# Side-chain replacements in a nanobody designed against Internalin-A

Target, Internalin-A from Moraxella equi: MLFLNENEIQDFSALANLTQLTTLWLCHNQIQDISALANLTQLTKLDLSDNDIQDISILANLKQLTRLYFWKNQIQEISVLVNLINLEDLDLRDNPINPQDIEWLRQQLPNCYIYF

Starting nanobody, numbered sequentially along the chain: QVQLQESGGGSVQAGGSLRLSCVASGSIFNIRLTDWYRQAPGKQRELVAGIYAWGSTFYGDFVKGRFTISRDNAKNTVYLQMDSLKPEDTAVYYCAAFKGLPGGLIAEYWGHGTQVTVSS

All structures and outcomes described here were computed, not measured in an assay.

## D35->F

Binder D35, in CDR1, formed a salt bridge with target R93. Replacing it with phenylalanine weakened predicted binding, and the variant could not be placed reliably on the target. Loss of the charge pair was a likely cause, although the added bulk may have contributed.

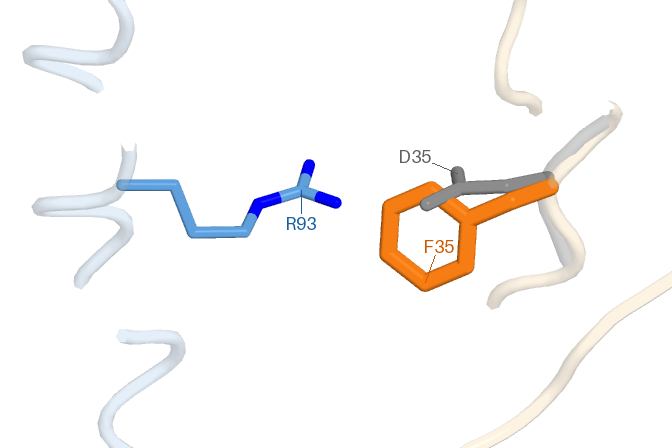
D35->F beside target R93, overlaid on the parent's pose, with the old side chain gray, the new one orange and the target blue. Only one of the repeated predictions is pictured each time, with dashes for its possible hydrogen bonds; some don't hold up in repeat predictions, and the text doesn't count them.

## S56->V

In CDR2, binder S56 only grazed target W25 and Y69. With valine, predicted binding was much stronger, and this variant became the parent sequence. V56 packed against both rings, suggesting that a small hydrophobic side chain filled space that serine had left open.

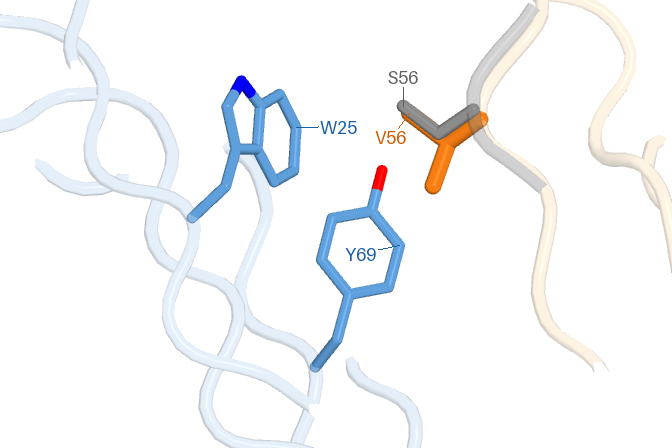
S56->V with target W25 and Y69.

## F58->H

Binder F58, also in CDR2, rested against target W71. The histidine variant ranked higher and was carried forward. H58 kept that contact, added packing against target S49 and Y69, and hydrogen-bonded to target D47. A ring with polar nitrogens probably suited this partly aromatic, partly polar patch.

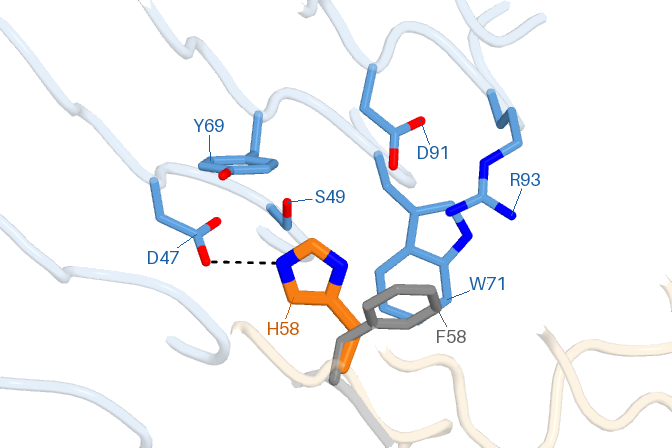
F58->H with target D47, S49, Y69, W71, D91 and R93.

## W54->Y and G103->T

Binder W54 (CDR2) lay against target R67 and D89 and hydrogen-bonded to Y69, while binder G103 (CDR3) brushed target P110. The pair of replacements was predicted to be highly damaging. Y54 kept the hydrogen bond but no longer packed against D89, and T103 found no consistent partner. Binder G104 also lost its backbone hydrogen bond to P110. Either the smaller ring or a stiffer CDR3 could have been responsible.

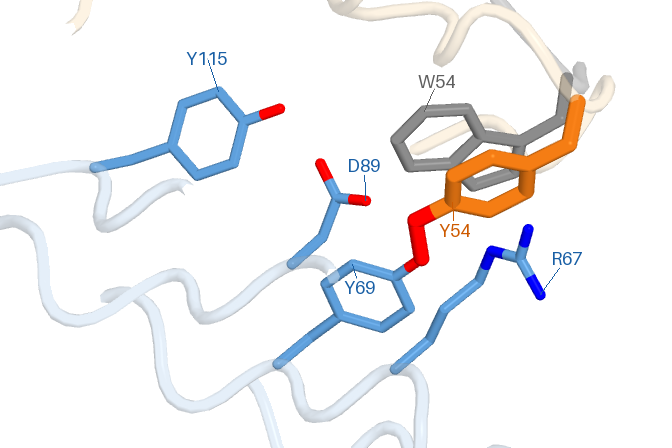
W54->Y with target R67, Y69, D89 and Y115.

## Y52->N and G104->F

Binder Y52 (CDR2) packed against target Y69 and Y115 and hydrogen-bonded to D91, and binder G104 (CDR3) made a backbone hydrogen bond with target P110. This variant ranked far lower and gave no dependable model of the complex. Removing the ring at 52 may have undermined the interface, but its effect could not be separated from that of the bulk at 104.

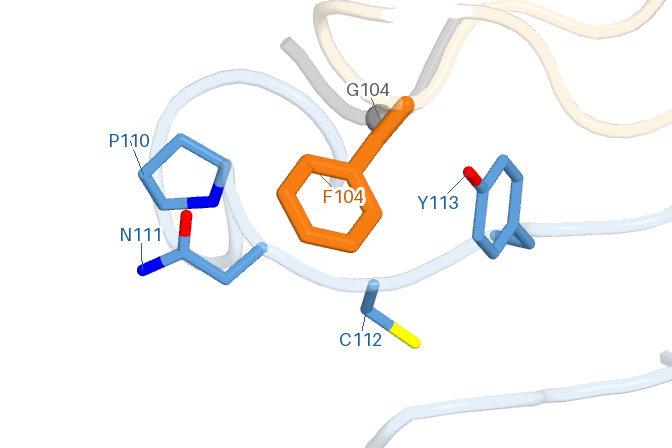
G104->F with target P110, N111, C112 and Y113.

## G104->L and I106->L

Both replacements lay in CDR3, where binder G104 bonded to the backbone of target P110 and binder I106 contacted target Y113, I114 and Y115. Together they were predicted to be tolerated, with no clear gain, and the parent sequence was retained. L104 exchanged the backbone bond for packing against target N111, C112 and Y113, while L106 lost I114. Gains and losses may have cancelled.

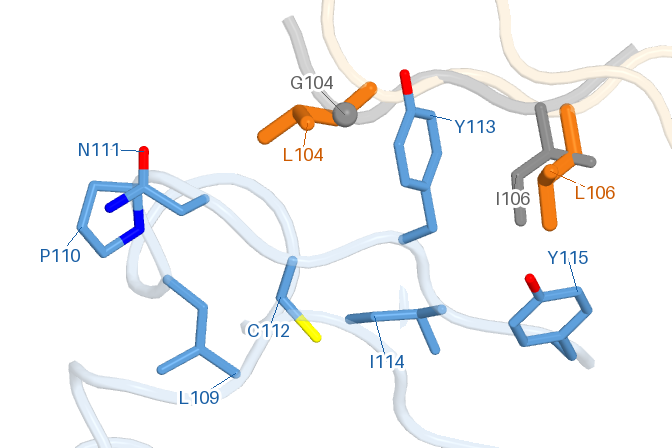
G104->L and I106->L with target residues L109 through Y115.

## R32->D

In CDR1, binder R32 formed a salt bridge with target D89 and lay against Y113, despite the like charge of target R67 nearby. Aspartate made predicted binding much weaker, and the binder's position became uncertain. The charge reversal probably turned attraction to D89 into repulsion and shortened the reach toward Y113.

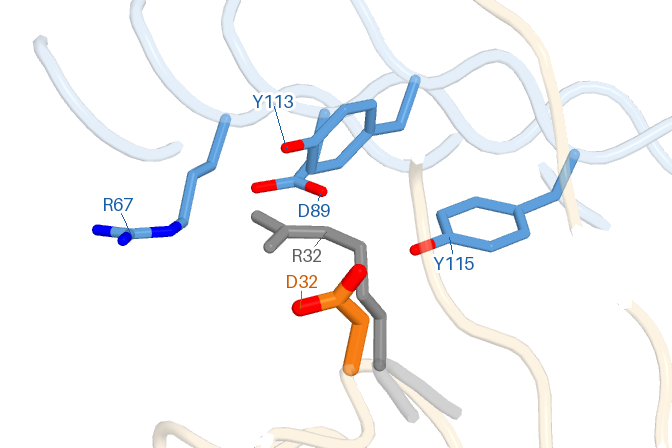
R32->D with target R67, D89, Y113 and Y115.

## L33->I and G104->L

Binder L33 (CDR1) contacted target Y115, and binder G104 held its backbone bond to target P110. The double variant ranked lower. I33 still touched Y115 and L104 lay along target P110 through Y113, but binder Y52 lost its contact with Y115. Because G104->L had been tolerated in another pairing, the branching of I33 was the likelier cause, though it was not tested alone.

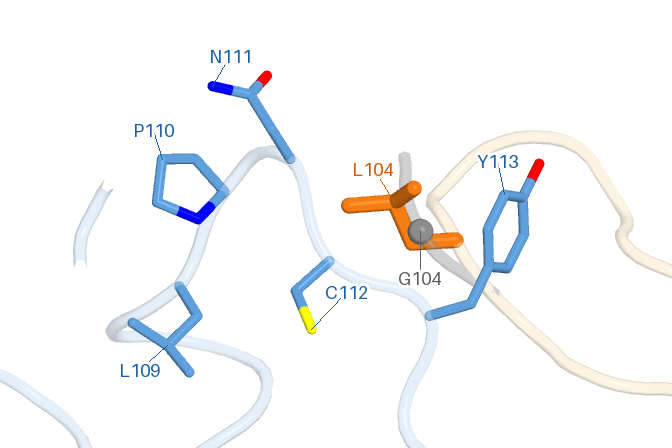
G104->L with target residues L109 through Y113.

## Y52->E and H58->Y

Binder Y52 contacted target Y69, D91 and Y115, while binder H58 hydrogen-bonded to target D47 and packed against S49, Y69 and W71. Predicted binding was far weaker with both replaced. E52 retained only Y69, and Y58 traded histidine's contacts for a hydrogen bond to target R93. Lost packing at either position, or a new negative charge near D91, could have explained the drop.

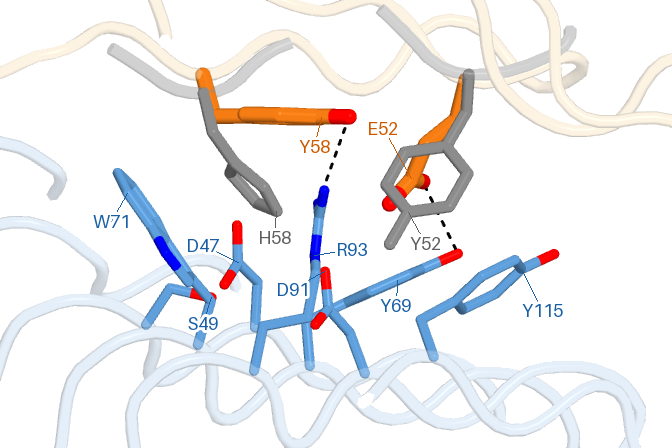
Y52->E and H58->Y with target D47, S49, Y69, W71, D91, R93 and Y115.

## G104->V

The backbone bond from binder G104 to target P110 was the contact at stake in this single replacement. The ranking was essentially unchanged, and glycine stayed in the parent sequence. V104 packed along target P110 through Y113, apparently making up for the lost bond without improving on it.

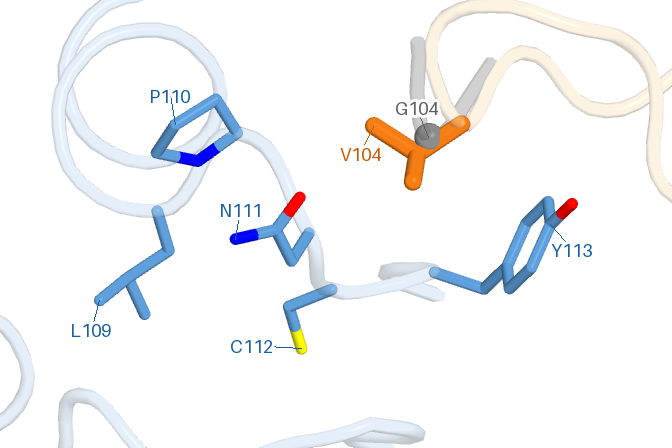
G104->V with target residues L109 through Y113.

## W54->K

The indole of binder W54 covered target R67 and D89 and hydrogen-bonded to Y69. The lysine variant ranked far lower. K54 still touched R67 but lost the other two partners. It probably suffered both from the missing ring and from placing a positive charge beside the arginine.

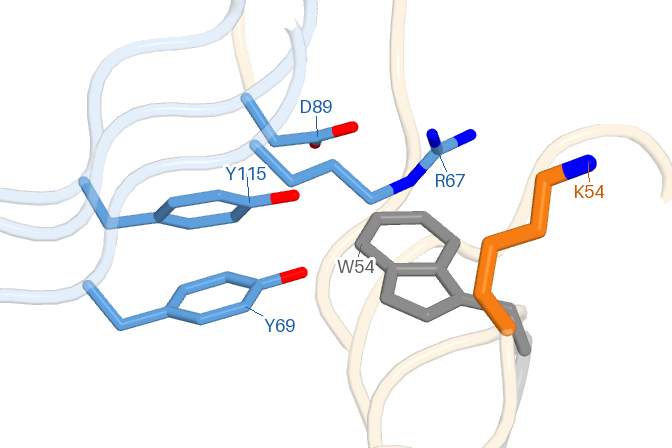
W54->K with target R67, Y69, D89 and Y115.

## V56->I

Binder V56 sat against target W25 and Y69. Lengthening it by one carbon weakened predicted binding. I56 kept only W25, and neighboring binder H58 lost its contact with target S49. Given the earlier result with serine, the site appeared to favor a hydrophobic group of about valine's size.

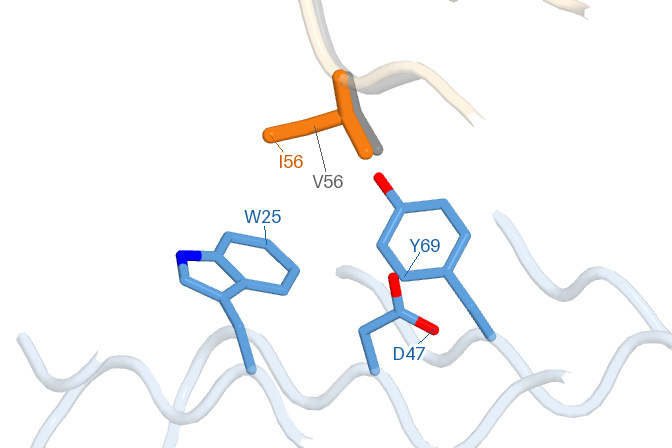
V56->I with target W25, D47 and Y69.

## Y52->F and E108->I

Binder Y52 packed against target Y69 and Y115 and hydrogen-bonded to D91, whereas binder E108 (CDR3) made only marginal contact with target F116. The combination was predicted to be advantageous and became the parent sequence. F52 kept both aromatic partners and packed against D91, while I108 had no persistent target contact. Binder R32 gained packing and a hydrogen bond with Y115, and binder H58 gained a hydrogen bond to target S49. The tyrosine hydroxyl seemed dispensable, but neither replacement could be credited separately.

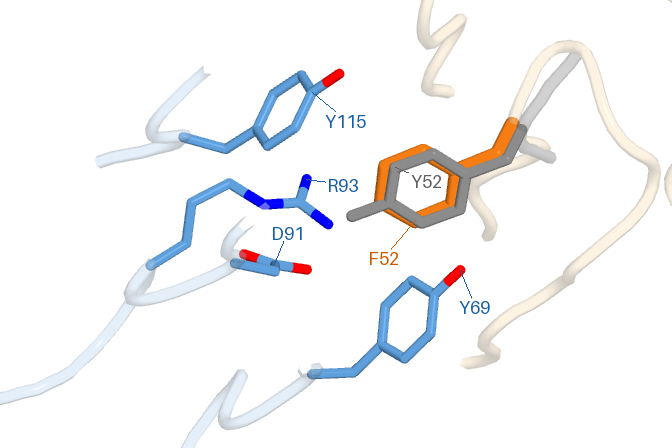
Y52->F with target Y69, D91, R93 and Y115.

## D35->N

Asparagine offered nearly the same shape as binder D35, the salt-bridge partner of target R93, without its charge. This variant ranked far lower, and no reliable binding arrangement emerged. Taken with the phenylalanine result, this pointed to the negative charge as the important feature.

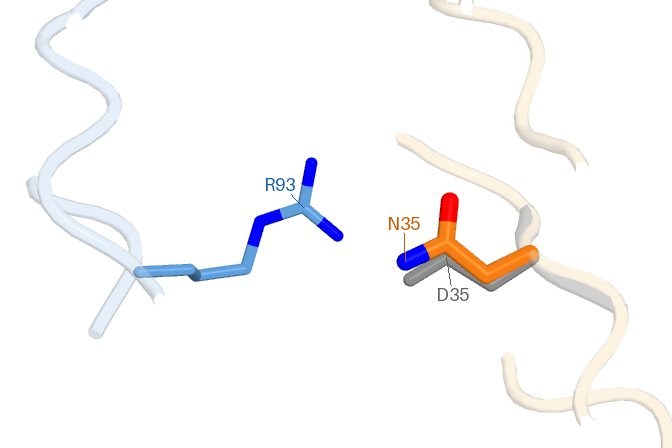
D35->N beside target R93, overlaid on the parent's pose.

## F52->R

Binder F52 lay against target Y69, D91 and Y115. Arginine was predicted to be severely damaging. R52 formed a salt bridge with D91, but it lost Y115 and approached the like charge of target R93. Binder R32 also lost its Y115 contacts. The new charge pair apparently could not substitute for aromatic packing.

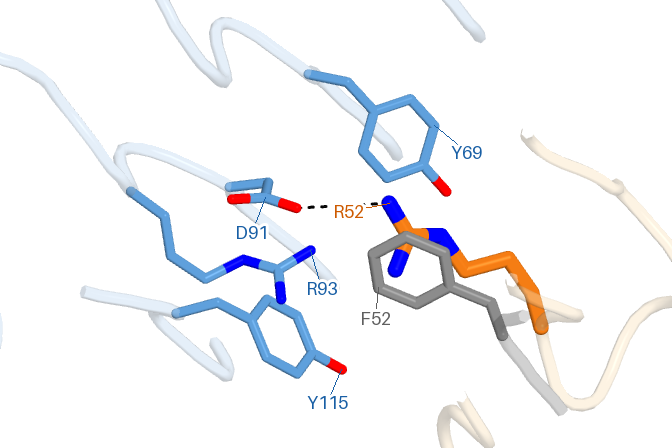
F52->R with target Y69, D91, R93 and Y115.

## L33->D

Binder L33 provided a hydrophobic contact with target Y115. Predicted binding was weaker with aspartate. D33 gave up Y115 for a salt bridge with target R93, and binder H58 lost its hydrogen bonds to target D47 and S49. With binder D35 already paired to R93, a second acid probably added too little to offset these losses.

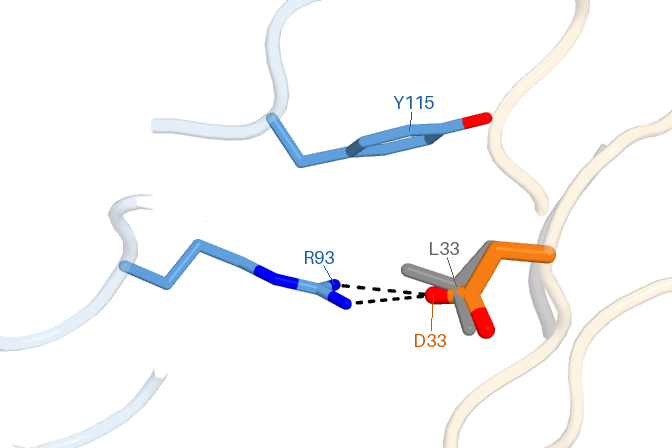
L33->D with target R93 and Y115.

## W54->Y

Binder W54, which packed against target R67 and D89 and hydrogen-bonded to Y69, was here replaced by tyrosine alone. The variant ranked far lower. Y54 kept the packing partners but lost the hydrogen bond. The earlier tyrosine variant had kept that bond and still ranked much lower, so the size and shape of the indole probably mattered as well.

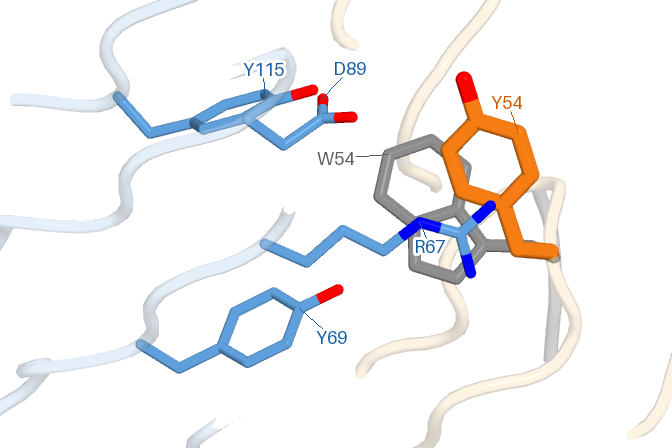
W54->Y with target R67, Y69, D89 and Y115.

## Final design and preferences of the target

The best design carried S56->V, F58->H, Y52->F and E108->I. It ranked far higher than the starting nanobody, and its interface was predicted with confidence.

Final sequence: QVQLQESGGGSVQAGGSLRLSCVASGSIFNIRLTDWYRQAPGKQRELVAGIFAWGVTHYGDFVKGRFTISRDNAKNTVYLQMDSLKPEDTAVYYCAAFKGLPGGLIAIYWGHGTQVTVSS

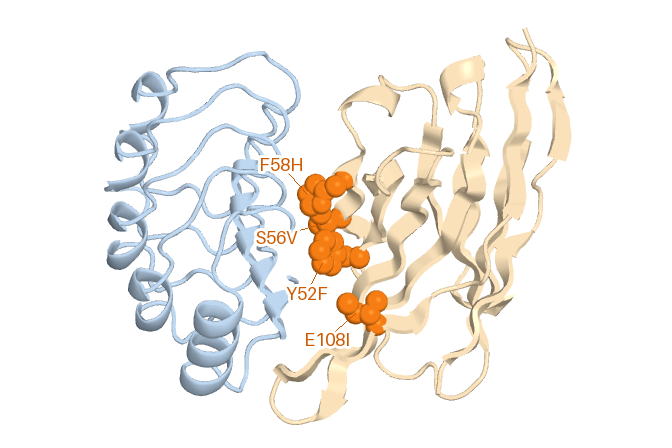
The final complex, with the target pale blue, the binder pale orange and side chains that differ from the start as orange spheres.

The predictions favored two charged anchors in CDR1: binder D35 opposite target R93, and binder R32 opposite target D89. Between them, binder L33 was best left as leucine against target Y115.

In CDR2, the target's exposed rings favored closely fitted side chains. These were an aromatic ring at binder position 52 against Y69 and Y115, tryptophan at 54 over R67 and D89, valine at 56 against W25 and Y69, and histidine at 58, which combined ring packing with hydrogen bonds to D47 and S49. CDR3 was more permissive at position 104, where valine, or leucine paired with I106->L, brought no clear change.

The predictions argued against neutralizing or reversing the anchor charges, replacing W54 and enlarging V56. They also disfavored trading hydrophobic packing for charge at binder positions 33 and 52, even when a new salt bridge formed.